# Fitting a minibinder to an XRE family regulator

The target is an XRE family transcriptional regulator from Xanthomonadaceae, or possibly one domain of it. Its site lies along two largely helical stretches that mix nonpolar and charged side chains.

Target sequence: MSPTARPLPMSPETAEALTSMGRAIRDARLARKLRHADLASRAGISVATLKRLERGDPTLAVGRFLEVLTALSPSLLADLVKTVRADPTGDALRRKAMGERSRREDF

The starting binder, 80 residues with three helices: NNGDISPENKAKQIALLQEVAQEGREIQKKSKLSPSQLAKKMIKIFMKKAKEKQPGLSEERKFLLKIVLEFAAALIAASQ

Predicted structure:
Amino acid sequence: MSPTARPLPMSPETAEALTSMGRAIRDARLARKLRHADLASRAGISVATLKRLERGDPTLAVGRFLEVLTALSPSLLADLVKTVRADPTGDALRRKAMGERSRREDF
Amino acid sequence: NNGDISPENKAKQIALLQEVAQEGREIQKKSKLSPSQLAKKMIKIFMKKAKEKQPGLSEERKFLLKIVLEFAAALIAASQ
């Protein structure tokens, strides 16, 4: 079909994104003073798999990156989902409404 | 507000992330940046906003939120 072979499923941009995410996970592990074995155990993966993930190995499913994100902090996946919700107008209106409710701080 | 974050401060941090993600979507509509380029811009915007609005954020919290933004940028760039 295409006159040029399309890149494998990992375009250069996607490969760079995986490398970036892997590096961020490594940095977060180091900031928490965790050894590979510590984070791998929390995430339910092998040390070898964690090392591949920290290098951004494109053969690993994205879900694996999300599992490790959760192992670093249980709230990070929820924070990600909240951050990337795709309705900008509705998100702005919801944030305003939530801010109004939050300002009723009776605690 | 250091290692233990109040619900109010967490909500403020999420609101900041949502602002940054919205700005990232606007940038991407105009520029079609790679995921890495978009992440850099979004993180820079976040760090500036956090310094202004949440100057007490620990380095660990900033790294964790940076991870969220790296992933968010990848998703935004892939959706464009």

Every structure and binding outcome here is a computer prediction, not a measurement. Each mutant is built on the baseline, the best design so far, and compared with it. All mutations are in the binder.

## The faces of the binder's helices

The first mutant changes P to R at position 35 and I to K at position 67. Binder P35 rests on target A17, and I67 on target A24 and A28. Does the pair strengthen binding?

No, predicted binding gets far weaker, and the baseline stays. The mutant has no reliable placement on the target. Both mutations put a charge against small nonpolar residues, a likely poor match.

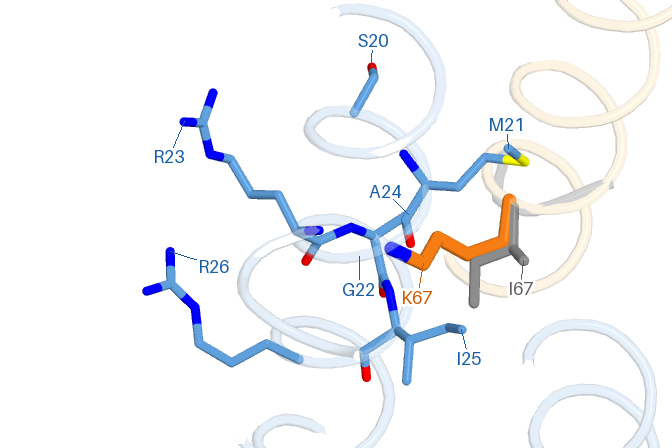
I to K at position 67, overlaid on the baseline pose near target A24 and I25, with the old side chain gray, the new one orange and target residues blue. The close-ups each come from a single predicted structure, whose polar contacts are dashed; some don't hold up in repeat predictions, and the text doesn't count them.

Next come E to Y at position 8 and I to L at position 14. Binder E8 sits near the like-charged target E105, while I14 lies against target D79 and K82. Would you rate these as helpful, harmful or neutral?

They hurt predicted binding and are dropped. The pose becomes uncertain. Removing a repulsion ought to help, so the bulky tyrosine or the reshaped position 14 may cost more than is gained.

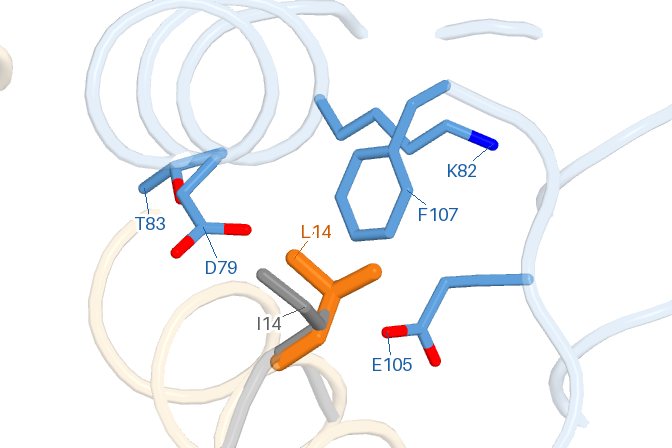
I to L at position 14, near target D79, K82 and T83.

Now take A to V at position 21, S to E at position 36 and E to D at position 60. Binder A21 touches target T83, S36 grazes target S20, and E60 has no lasting partner. How is recognition of the target affected?

Predicted recognition suffers, so the baseline holds. No dependable pose emerges, though valine may crowd a spot that alanine fits.

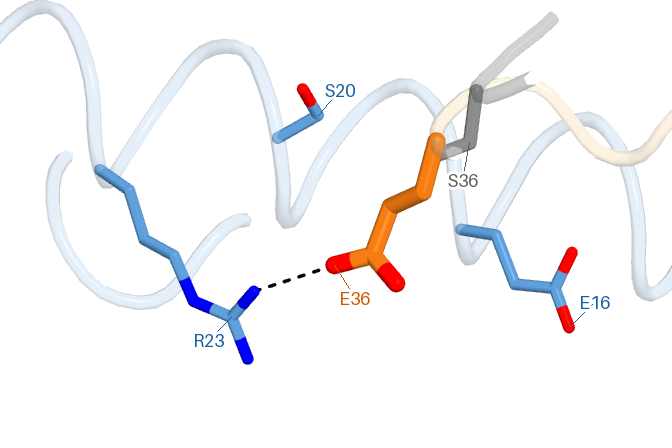
S to E at position 36, near target E16, S20 and R23.

Binder R25 hydrogen-bonds to the backbone of target V84, and F71 nestles among target M21, I25, F65, L69 and L80. Do R to K at position 25 and F to H at position 71 tighten binding?

No, modelled binding is far weaker, and both are discarded. The model cannot place this mutant with confidence. Polar histidine probably suits that oily pocket badly, and lysine may miss arginine's hydrogen bond.

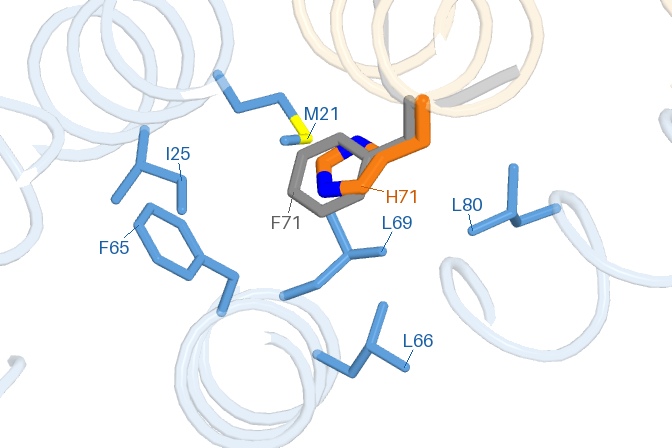
F to H at position 71, overlaid on the baseline pose among target M21, I25, F65, L69 and L80.

## Around target residues 79 to 84

Binder R61 only brushes target D79, and A72 lies just within reach of target L80, T83 and V84. Will R to A at position 61 with A to L at position 72 help, hurt or do nothing?

The pair is predicted to hurt and is set aside. The docking is unsettled. Position 72 may have little spare room, or arginine's charge near target D79 may matter despite the light contact.

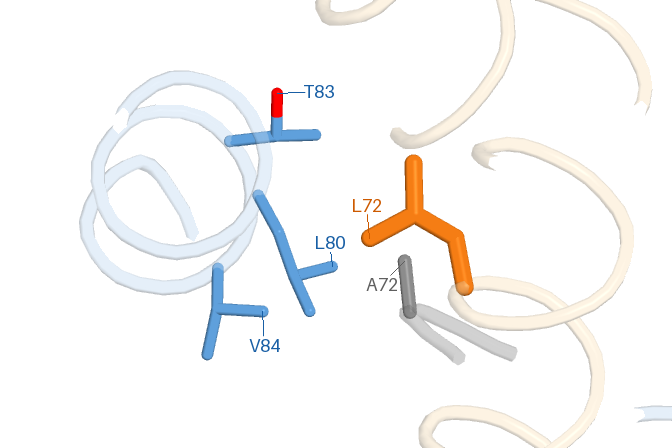
A to L at position 72, facing target L80, T83 and V84.

Another mutant combines L to A at position 17, R to V at position 61 and A to V at position 72. Binder L17 leans on target T83, while R61 and A72 make the faint contacts just described. What happens to recognition?

It declines in the prediction, leaving the baseline in place. Again the pose is unreliable. The same explanations could apply, and shortening L17 probably removes useful packing too.

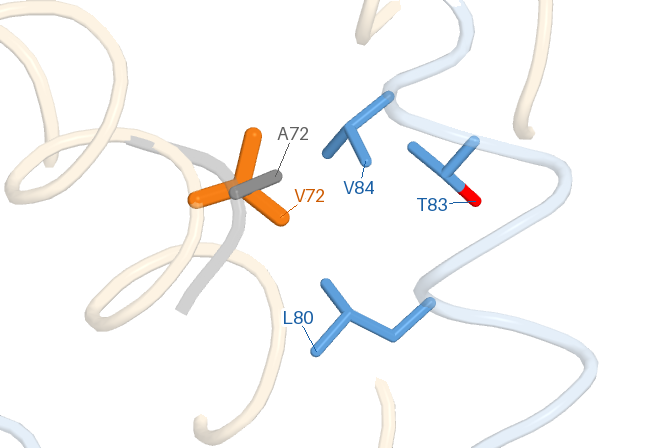
A to V at position 72, overlaid on the baseline pose beside target L80, T83 and V84.

Consider Q to M at position 22, A to P at position 72 and A to V at position 74. Binder Q22 skims target P88, A72 skims target L80, T83 and V84, and A74 sits against target M21. Is binding any stronger?

No, it is computed to be weaker, and none is kept. No trustworthy complex forms in the model. Proline cannot donate a backbone hydrogen bond and may distort the binder's third helix.

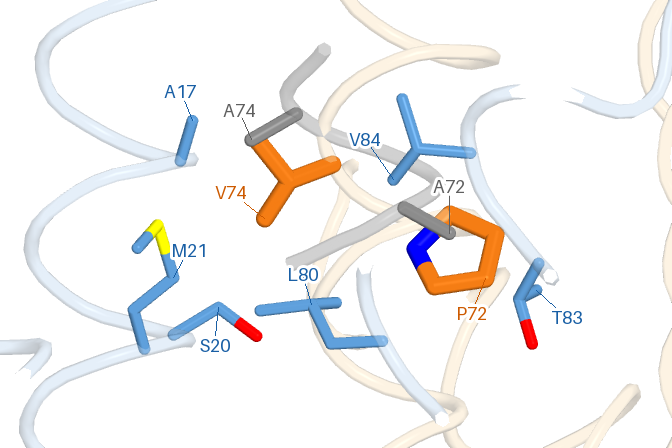
A to P at position 72 and A to V at position 74, near target A17, M21, L80 and V84.

How would you rate R to S at position 25 with L to F at position 75? Binder R25 reaches the backbone of target V84, and L75 lightly meets target L80 and V84.

They hurt, by prediction, and the baseline stands. The mutant's position on the target is doubtful. Serine is probably too short to replace arginine, and the rigid ring may fit poorly.

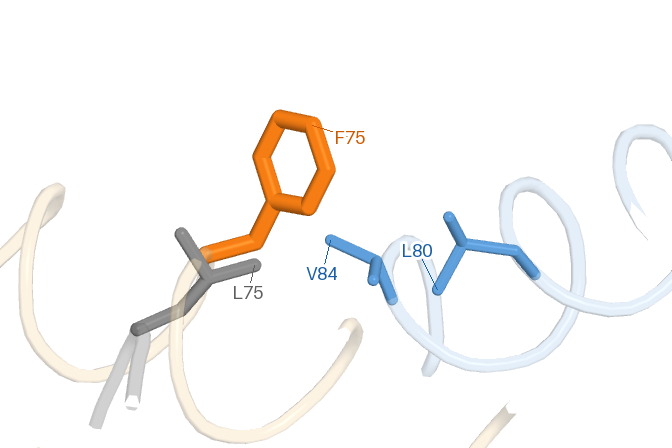
L to F at position 75, beside target L80 and V84.

## Along the third helix

Binder L64 packs against target L76, and I67 against target A24 and A28. What do L to D at position 64 and I to L at position 67 do for recognition?

Predicted recognition improves greatly, and this mutant becomes the baseline. Binder D64 forms a salt bridge with target R32 while still touching L76. Binder L67 retains the alanines and adds target L69, and binder L75 now meets target M21. A charge pair beside better nonpolar packing could explain the gain, though neither mutation is tested alone.

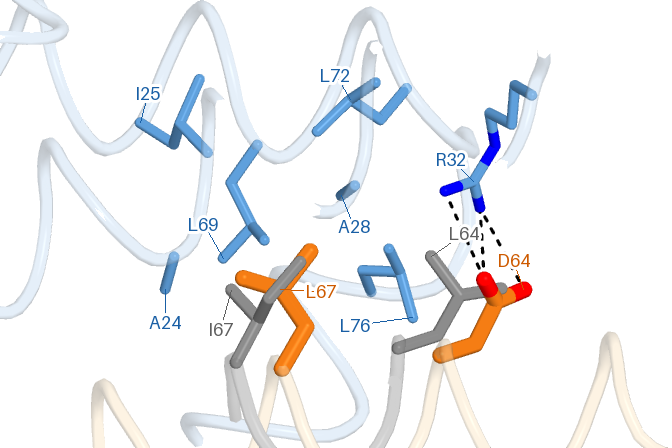
I to L at position 67 and L to D at position 64, with target A24, A28, R32, L69 and L76.

In this baseline, binder L17 rests on target T83, and F63 covers target D27, A28 and A31. Do L to H at position 17 and F to K at position 63 strengthen binding?

No, it is expected to be far weaker, so both are dropped. Binder H17 still touches target T83, but K63 retains only target A31, while binder P35 picks up target S20. Polar replacements probably cover these surfaces less well, and lysine may be repelled by target R32 nearby.

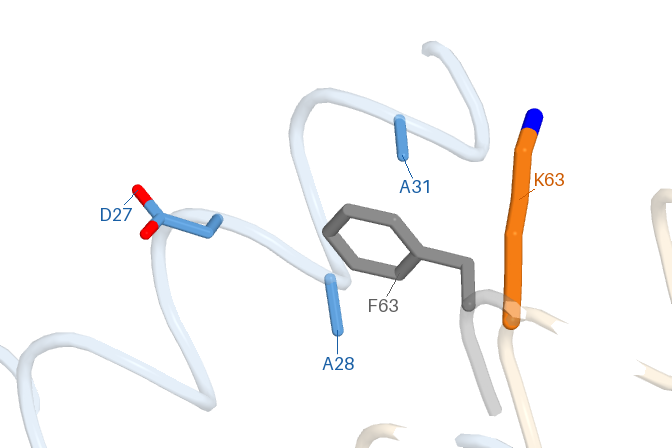
F to K at position 63, near target D27, A28 and A31.

Binder A74 now contacts target A17 and M21, and L75 contacts target M21 and L80. Are A to M at position 74 and L to M at position 75 helpful, harmful or neutral?

They are predicted to be harmful and are not retained. Binder M74 loses target A17, and M75 trades target M21 for V84. Elsewhere, binder S34, S36 and E60 gain contacts, but P35 leaves target E16 and F71 leaves target I25 and L69. The methionines may shift the helix and loosen its central packing.

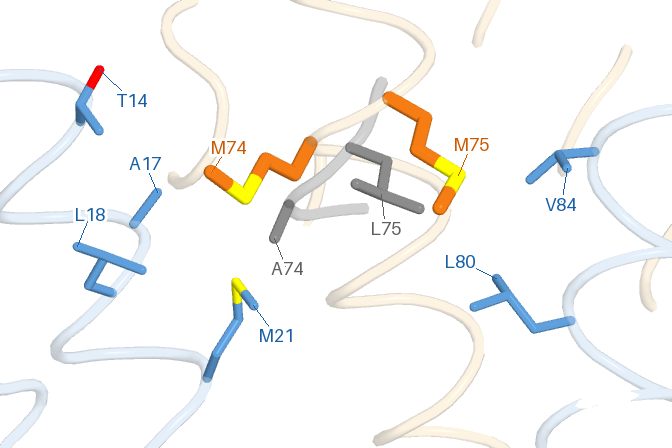
A to M at position 74 and L to M at position 75, near target A17, M21, L80 and V84.

## The rim and the pocket

The next mutant has I to Y at position 5, K to Y at position 10 and S to D at position 36. Binder K10 forms a salt bridge with target D79, while I5 and S36 lack steady partners. How does recognition respond?

It improves in the model, and all three join the baseline. Binder Y5 packs against and hydrogen-bonds to target S75, and Y10 hydrogen-bonds to target D79 and K82. Binder D36 adds a hydrogen bond to target S20 and a salt bridge to target R23. The new polar contacts plausibly outweigh the lost K10 bridge and binder F63's release of target D27 and A28. Glutamate at position 36 fared worse earlier, but either its length or its companion mutations could be why.

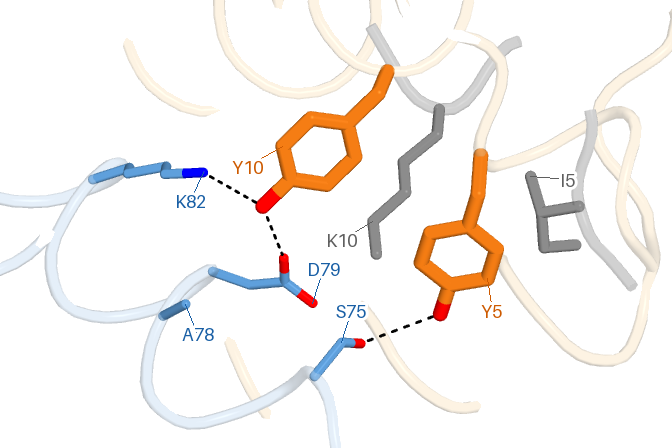
K to Y at position 10 and I to Y at position 5, with target S75, D79 and K82.

Binder F63 now touches target A31 and R32. Binder D64 engages target R32, S73 and L76, and L67 meets target A24, A28 and L69. Is binding strengthened by F to A at position 63, D to V at position 64 and L to M at position 67?

No, predicted binding weakens, and the baseline is unchanged. Binder A63 has no stable contact, and V64 merely rests on target S73. Binder M67 keeps target A28 but otherwise moves to target L72 and L76, while binder V68 gains target T83. Losing the salt bridge and the aromatic cover is a likely cause.

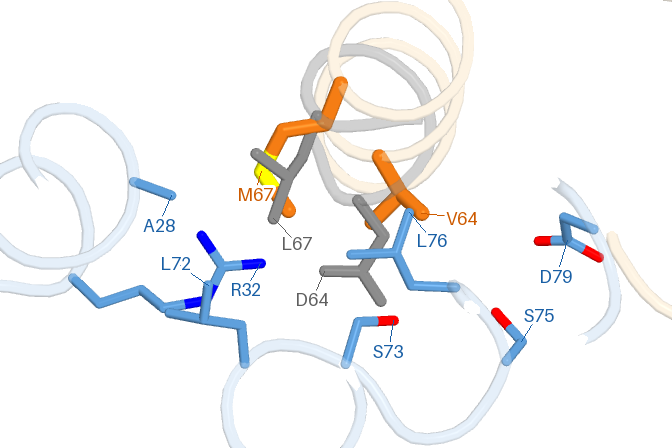
L to M at position 67 and D to V at position 64, near target A28, R32, L72, S73 and L76.

Binder G3 has no regular partner, and F71 sits against target M21, I25, L69 and L80. Would G to K at position 3 with F to L at position 71 help, hurt or be neutral?

The pair helps predicted binding and becomes the baseline. Binder K3 also stays clear of the target. Binder L71 exchanges target I25 for F65, and binder L67 loses target L69. Leucine, unlike histidine, keeps the pocket nonpolar and may fit more comfortably than a ring, although the contacts alone do not clearly explain the gain.

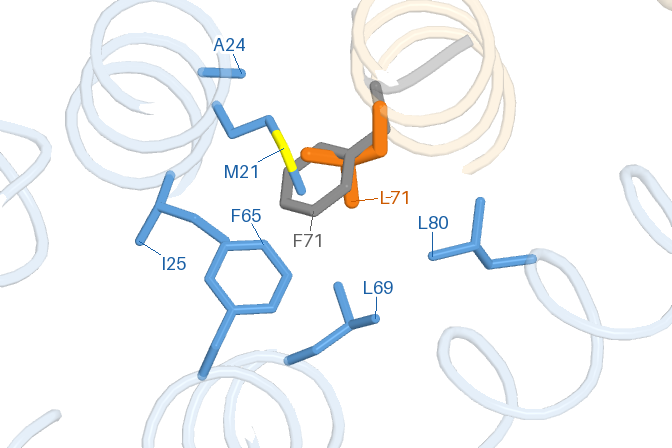
F to L at position 71, among target M21, I25, F65, L69 and L80.

## The periphery

By now binder A21 hardly reaches target T83, while R61 hydrogen-bonds to target S75 and forms a salt bridge with target D79. How do A to M at position 21 and R to L at position 61 affect recognition?

Predicted recognition suffers badly, and neither is kept. There is no convincing pose. Leucine cannot make arginine's polar bonds, and methionine may crowd position 21, as valine may have done.

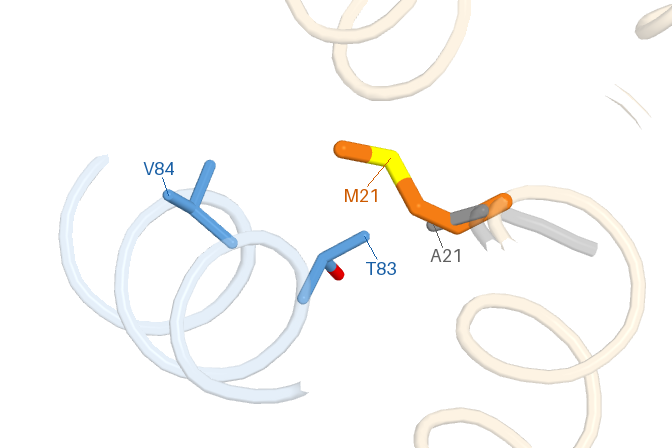
A to M at position 21, near target T83 and V84.

Binder N1, S6 and K40 make no persistent target contact. Do N to S at position 1, S to E at position 6 and K to E at position 40 strengthen binding?

No, computed binding stays about the same, and the baseline is retained. The new residues also stay off the target, which probably explains the result, though binder L67 regains target L69.

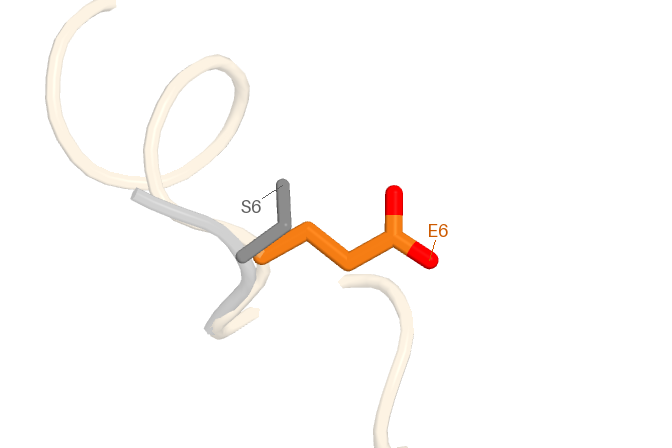
S to E at position 6, with no target residue close enough to draw.

## The whole interface

The best design has a confidently modelled interface and is predicted to bind far better than the start. It carries G to K at position 3, I to Y at 5, K to Y at 10, S to D at 36, L to D at 64, I to L at 67 and F to L at 71.

Final sequence: NNKDYSPENYAKQIALLQEVAQEGREIQKKSKLSPDQLAKKMIKIFMKKAKEKQPGLSEERKFDLKLVLELAAALIAASQ

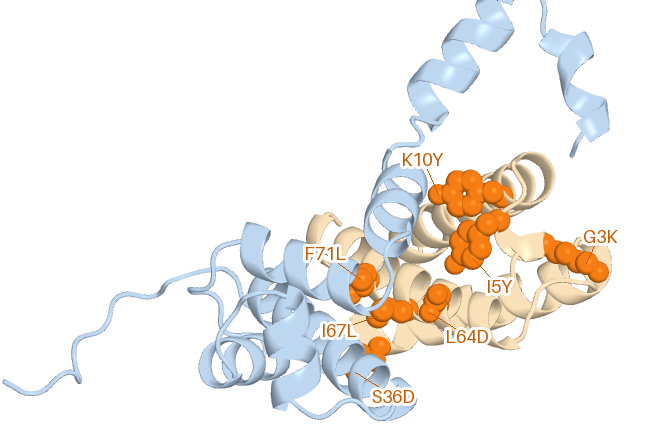
The final complex, with the target pale blue, the binder pale orange and the mutated side chains as orange spheres.

Because the mutations come in groups, lessons about single positions remain inferences. At the centre, the predictions favor nonpolar side chains of moderate size. Binder L71 fills the pocket of target M21, F65, L69 and L80, and L67 covers target A24 and A28. Binder V68 rests on target D79, L80 and T83, while A74 and L75 meet target M21. Further out, binder L17, P35 and F63 cover target T83, A17 and A31 respectively.

Around this core, the predictions favor matched charges and hydrogen bonds: binder D64 for target R32, D36 for target S20 and R23, R61 for target S75 and D79, and Y10 for target D79. Binder Q18 and R25 reach the target backbone at K82 and V84.

They disfavor mutants that put lysine at binder position 63 or 67 or histidine at 71, that replace R25 or R61, or that enlarge the alanines at 21, 72 and 74.